The starting design was a 65-residue minibinder aimed at the AlNc14C188G8365 protein from Albugo.

Target sequence: MQPPRYVKAASVTNNCAFAVQIVAIYGTDEQLQAGKEKIHVKKTVAVNECVTFTSQSFQMECWEEVAPLEAVEVEELRNAHDHNVKSSGKKRTYTPEATGIIDVLHLSINPHESNRFIVQCKE

Starting binder sequence: GYHIVVLLSVVEDGYRYLIVRVRDEDDPERRLFYFFVILDKDGRLVSIEQVDSEEQGYEKMPPNQ

Structure prediction before any mutation:
């Protein structure tokens, strides 16, 4: 049996020596096919900072519908004092593989010798 | 009024399976009620069952997403 994936939120810690931009992407493909648009939440995360991406929902006429967290995109940022230059750093997408209900997915962004950084699940 | 939240929606074999949480906004105790709901492909109600928790609803979901 392969139970559905149900991640509500994420806590992300940046253990790299550079800042990252993180985009959390909420909403299943089924919700998209039903005419909903995926929800994107973007945050800049400094060296050694931990941030939380809270649960998101679609507001329907008479009800609220939870938009599960489906992906976390992480991009290396260049030196922060040069905000007019687009990042040319490495970008990676993490897709949760955990089964069951996960209230908060705990992720670490860790240095990697060959790949600049990797995104790893702490639990 | 009621605050209604669809916590999870899964489609399998033309049926839609929902976990729904309901709270009466006028209830001072803020009690929550959970339902496992099955709809057909046209959105018509096939069944509704009250469950004790979100986890109980999750356990009733069809396999494979």

The binder's first strand ran alongside a target strand, with I4 and V6 making backbone hydrogen bonds to target E64 and V66 and resting against target W63. From the binder's helix, E54 reached target Y6 and K8, while Y58 lay among target P3, P4, G100 and I101. The binder's tail met the target's N-terminus.

All structures and mutation effects here were computed, not measured. Each mutant was built from and compared with the reference, the best design up to that point. Residues belong to the binder unless labelled as the target's.

## D42->N

Put simply, D42->N left the binder predicted to stick about as tightly as before. This loop position made no lasting target contact as either aspartate or asparagine, so its charge apparently mattered little. The mutation was not kept.

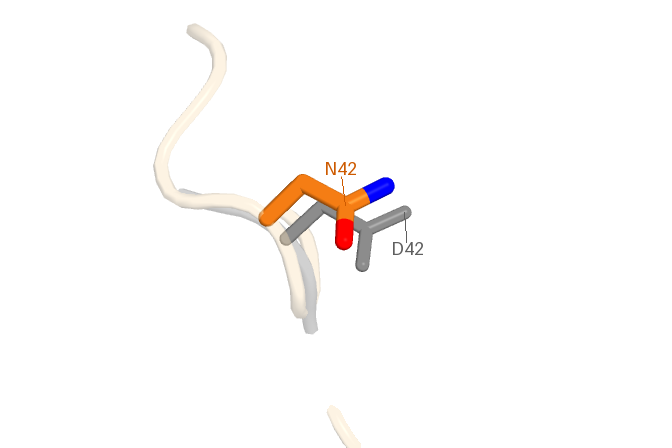
D42->N, with no target residue close enough to draw; close-ups show old side chains in gray, new ones in orange and target residues in blue. Dashes in these pictures mark polar contacts in a single prediction; a bond that most other predictions lack is treated as absent in the text.

## M61->F

Relative to the reference, M61->F gave a roughly equivalent binder in the prediction. Methionine had leaned on target P4, whereas phenylalanine met target M1. E12, Y17 and P62 also gained contact with target M1, while P63 lost it. The tail seemed to trade one nonpolar arrangement for another, and the reference stood.

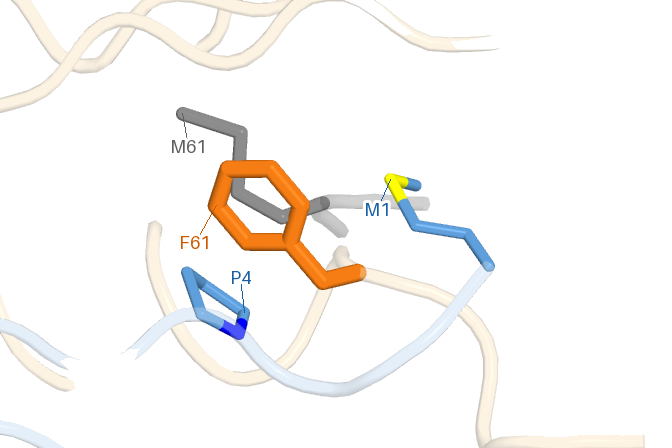
M61->F with target M1 and P4.

## V5->Y + L7->W

With V5->Y + L7->W, the binder was predicted to underperform the reference. V5 had rested against target E64, and L7 had made a backbone hydrogen bond to target Y6. The mutant could not be placed reliably. Two large rings may have crowded the paired strands, though neither could be blamed alone. Both were dropped.

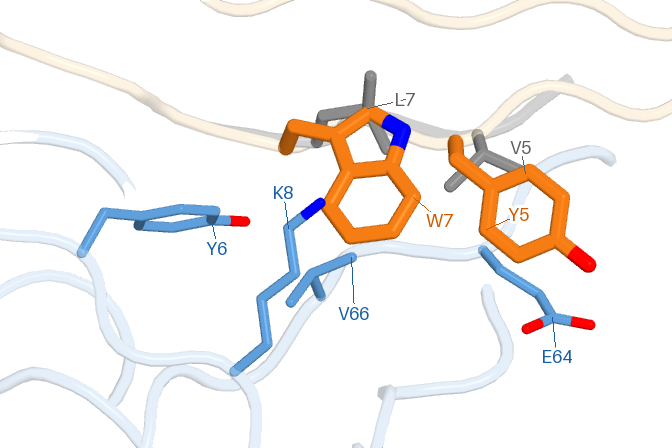
V5->Y + L7->W with target Y6, K8, E64 and V66.

## N64->P

N64->P left the modelled grip about the same. Asparagine had formed a backbone hydrogen bond with target Q2; proline, which has no backbone NH, simply lay against that residue. The bond therefore looked dispensable, but the reference was unchanged.

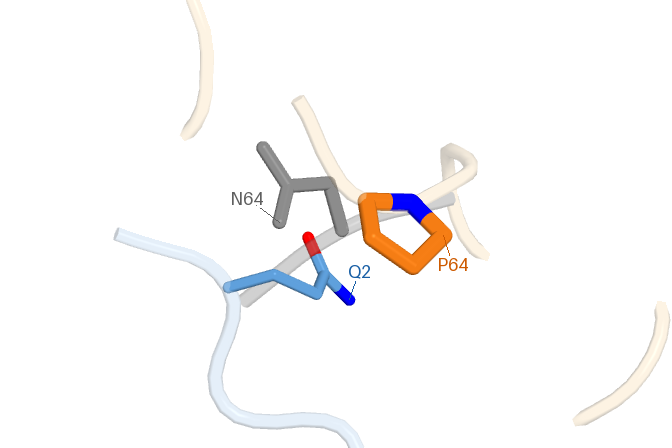
N64->P beside target Q2.

## S9->G + E54->Y

Against the reference, S9->G + E54->Y made a far poorer predicted binder, with no dependable placement. S9 had only grazed target E30 and E65, but E54 had hydrogen-bonded to target Y6, formed a salt bridge with target K8 and touched target I101. Tyrosine cannot supply that salt bridge, and glycine tends to loosen strands, so either could have hurt. Neither was kept.

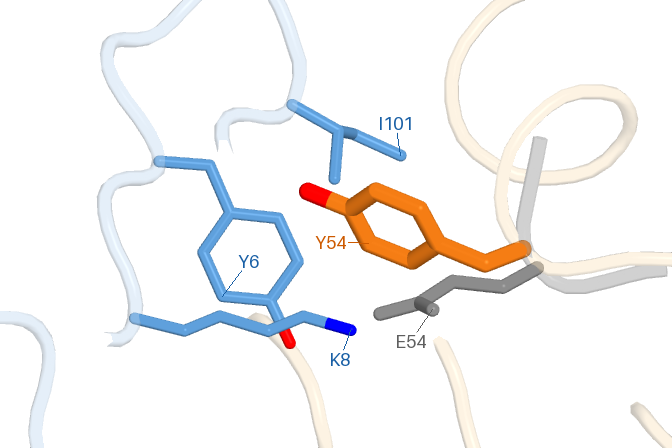
E54->Y, laid onto the earlier design's pose, with target Y6, K8 and I101.

## Q65->V

The Q65->V mutant was predicted to perform much like the reference. The terminal glutamine had no persistent target contact, and valine merely brushed target Q2, P3 and P4, probably too lightly to matter. Glutamine stayed.

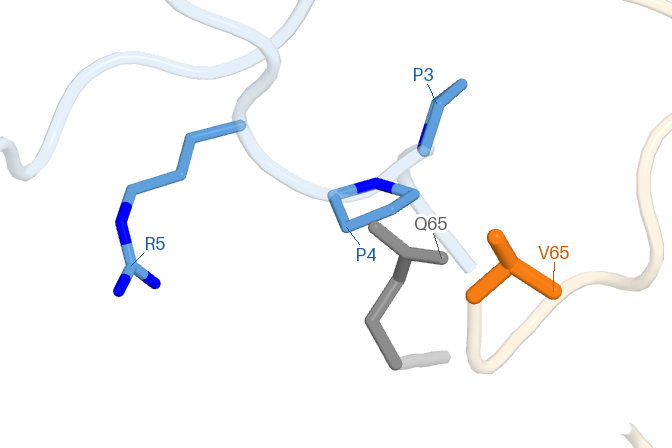
Q65->V near target P3, P4 and R5.

## L8->D + Y58->E

In the model, L8->D + Y58->E made the binder stick far less tightly, and its position became uncertain. L8 had lain against target Y6. Y58 had nestled among target P3, P4, G100 and I101, hydrogen-bonding to the backbone of target P4 and G100. Burying carboxylates against such largely nonpolar surfaces is likely to be costly, though the two effects were not separated. The pair was discarded.

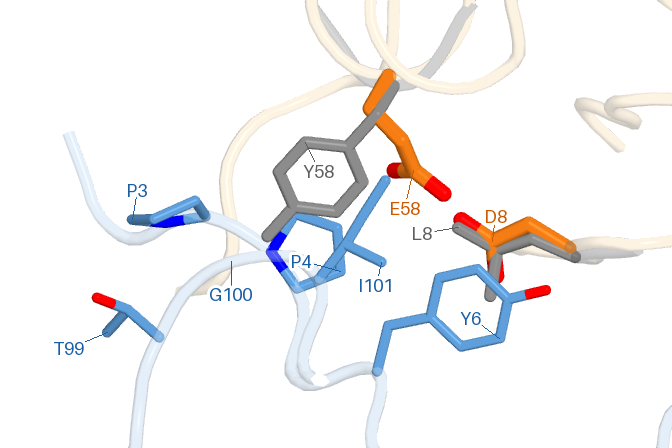
L8->D + Y58->E, laid onto the earlier design's pose, with target P3, P4, Y6, G100 and I101.

## V11->N + L18->M

Relative to the reference, V11->N + L18->M gave a better predicted binder. N11 kept valine's backbone hydrogen bond and contact with target E30, while position 18, in the second strand, had no regular target contact before or after. Asparagine may suit an acidic neighbour, but the contacts did not explain the gain or show which mutation caused it. This mutant became the reference.

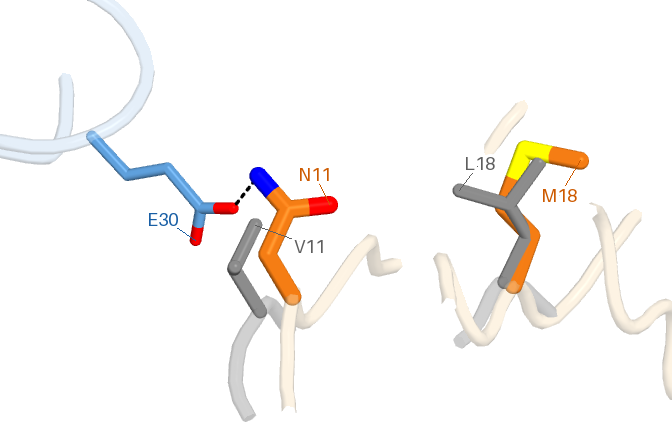
V11->N + L18->M with target E30.

## V5->A + E55->W

V5->A + E55->W was computed to underperform the reference. Position 5 still touched target E64, and helix position 55 still touched target I101. H3 even gained contact with target E64, and R21 formed a salt bridge to it. These contacts left the decline unexplained, although alanine favors strands less than valine does. Neither mutation was retained.

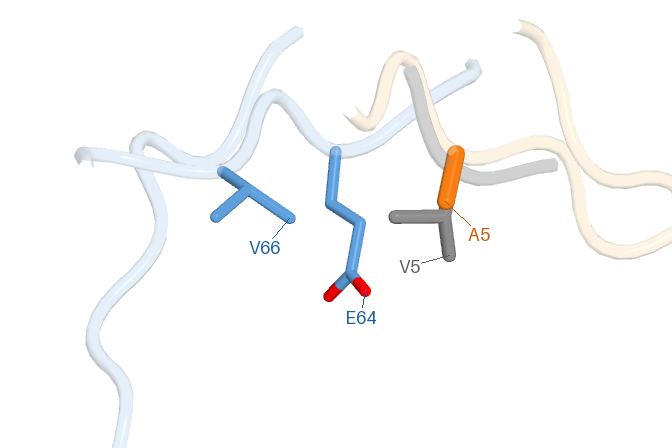
V5->A with target E64 and V66.

## L7->M

Put simply, L7->M made the binder stick more tightly in the prediction. The backbone hydrogen bond to target Y6 remained, and methionine added nonpolar contact with that residue. Its flexible, unbranched side chain plausibly fitted where leucine's could not. This mutant became the reference.

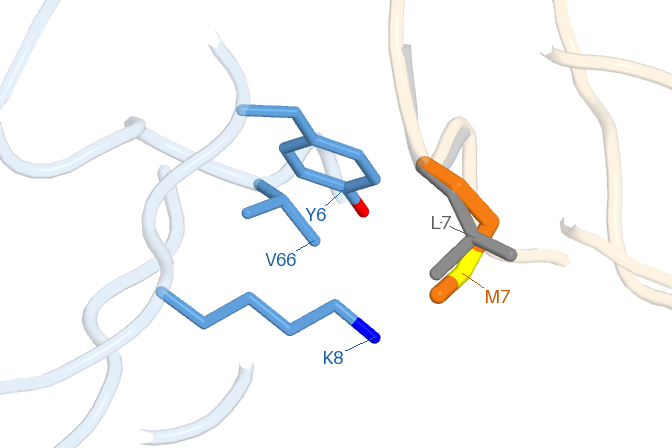
L7->M with target Y6, K8 and V66.

## V6->P

Compared with the reference, V6->P gave a much poorer predicted binder that could not be positioned with confidence. Valine had sat against target W63 and E65 and made backbone hydrogen bonds with target E64 and V66. Proline cannot donate such a bond and distorts strands, so it probably broke the pairing. Valine stayed.

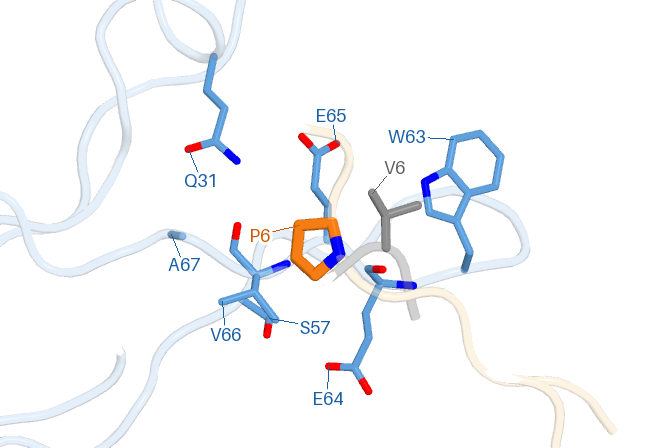
V6->P, laid onto the earlier design's pose, with target W63, E64, E65 and V66.

## M7->H + E54->Y

With M7->H + E54->Y, the binder was predicted to fall far short of the reference, and no reliable arrangement emerged. Both original residues had touched and hydrogen-bonded to target Y6. Replacing E54 removed a like charge near target D103, but also the partner of target K8. Tyrosine here had again accompanied a large loss, though again not alone. Both mutations were dropped.

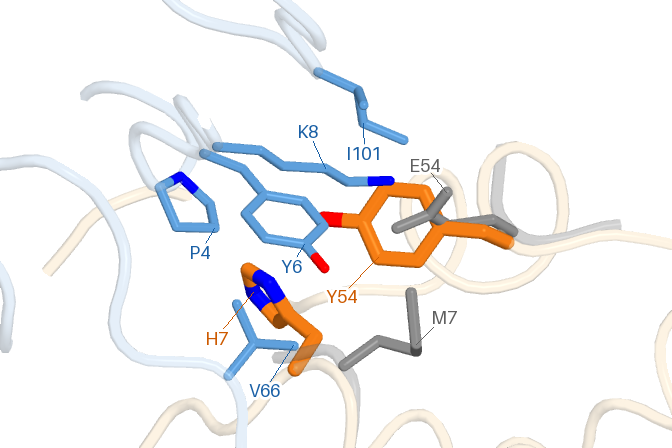
M7->H + E54->Y, laid onto the earlier design's pose, with target Y6, K8, V66 and I101.

## M7->H + P63->G

M7->H + P63->G greatly weakened predicted binding and left the binder's placement unresolved. M7 had lain against target Y6, and P63 against target M1. A rigid, polar histidine might fit poorly in methionine's place, or glycine might unsettle the tail; this mutant could not distinguish the two. The reference stood.

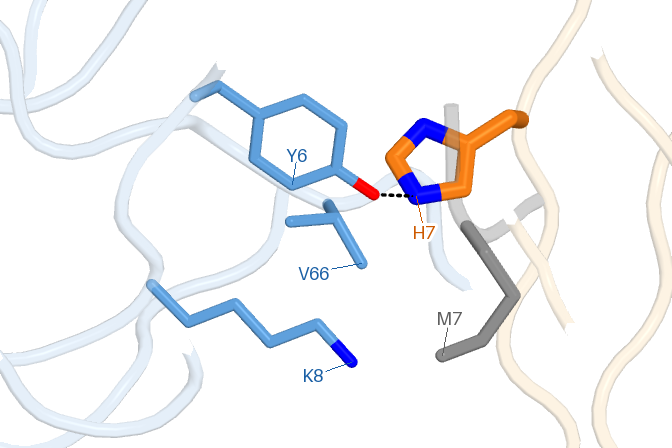
M7->H with target Y6, K8 and V66.

## N64->D

Relative to the reference, N64->D made a far poorer binder in the model. Aspartate kept the backbone hydrogen bond to target Q2 and the contact with target P4, although V10 lost touch with target P4. So small a change in contacts hardly explained the drop. Since proline had been tolerated here, the negative charge was the likely problem. Asparagine stayed.

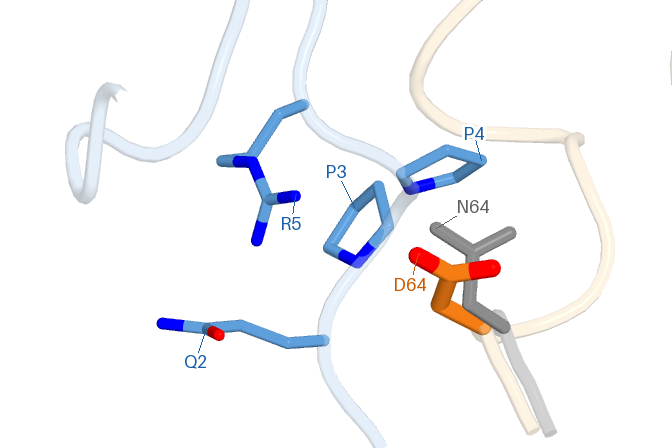
N64->D with target Q2, P3, P4 and R5.

## P63->G

The P63->G mutant was predicted to outperform the reference. Proline had rested on target M1, whereas glycine only skimmed target M1, Q2 and P3. E12 and P62 now met target M1, and N64 gave up its backbone bond to target Q2. Added flexibility may have let the tail settle more favorably. The result also pointed to histidine as the trouble in M7->H + P63->G. This mutant became the reference.

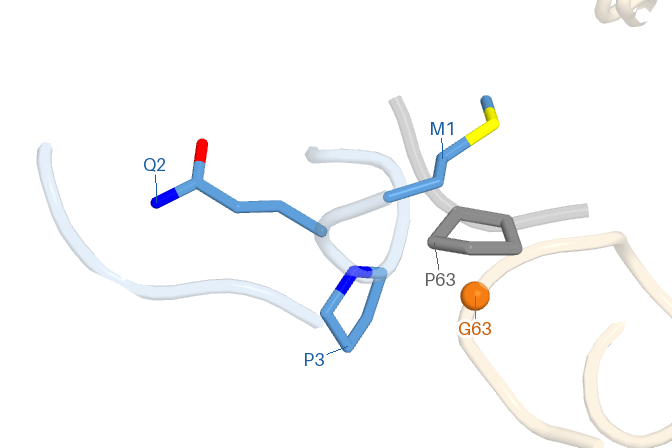
P63->G with target M1, Q2 and P3.

## P62->R

Put simply, P62->R was expected to make the binder stick less tightly. Proline had lain against target M1, but arginine scarcely reached target P3. Q65 picked up contact with target M1, while E54 stopped pressing against target Y6. A compact nonpolar ring probably suited this spot better than a long charged chain, and proline stayed.

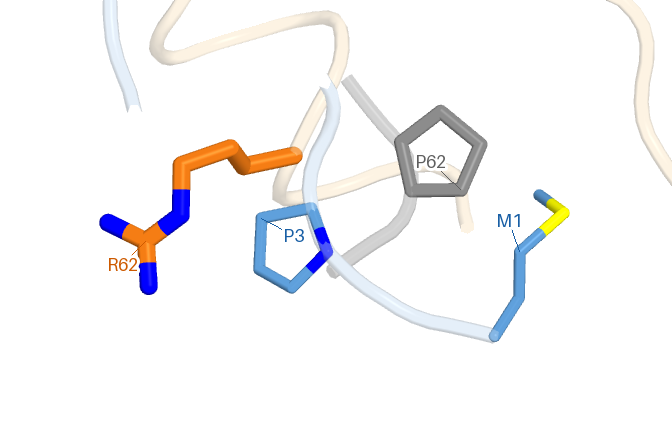
P62->R with target M1 and P3.

## M7->L + E54->H

Against the reference, M7->L + E54->H gave a much poorer predicted binder. Leucine kept the backbone hydrogen bond to target Y6 but lost the contact methionine now made with target V66. Histidine still touched target Y6 and I101, but lacked the hydrogen bond to target Y6 and the salt bridge to target K8. Undoing the earlier methionine gain and losing these polar links probably both contributed. Neither mutation was kept.

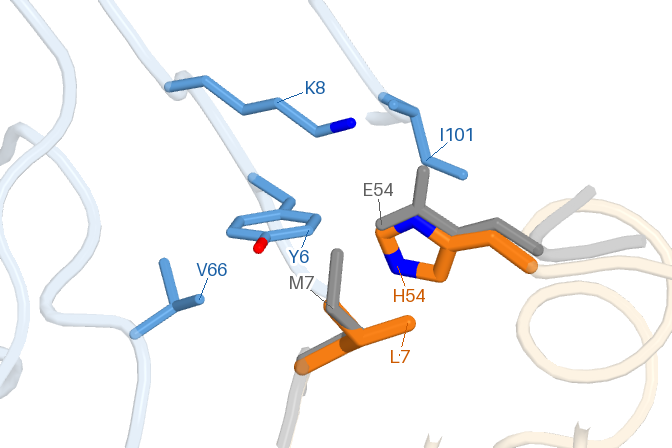
M7->L + E54->H with target Y6, K8, V66 and I101.

## The resulting design and what the target wants

The best design carried L7->M + V11->N + L18->M + P63->G. It had a confidently modelled interface and was predicted to bind far better than the start.

Final binder sequence: GYHIVVMLSVNEDGYRYMIVRVRDEDDPERRLFYFFVILDKDGRLVSIEQVDSEEQGYEKMPGNQ

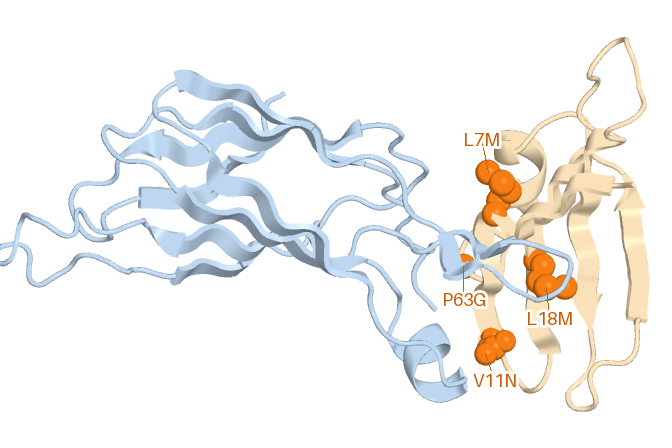
The whole final complex, with the target in pale blue, the binder in pale orange and side chains that differ from the start as orange spheres.

The predictions favored an intact first strand, with I4 and V6 pairing with target E64 and V66 and their nonpolar side chains covering target W63. Valine at 5, flexible methionine at 7 near target Y6 and V66, and leucine at 8 against target P4 and Y6 completed that edge. N11, beside target E30, and M18 were favored as a pair.

On the helix, the preferred designs kept glutamate at 54 for target Y6 and K8, and tyrosine at 58 for target P4, G100 and I101, though neither was mutated alone. In the tail, the predictions favored a hydrophobic residue at 61, proline at 62 against target M1, glycine at 63 and an uncharged residue at 64.

The clearest things to avoid were proline at 6, arginine at 62 and aspartate at 64. Paired mutations also argued against rings at 5, 7 and 54, acidic residues at 8 and 58, and alanine at 5 combined with tryptophan at 55.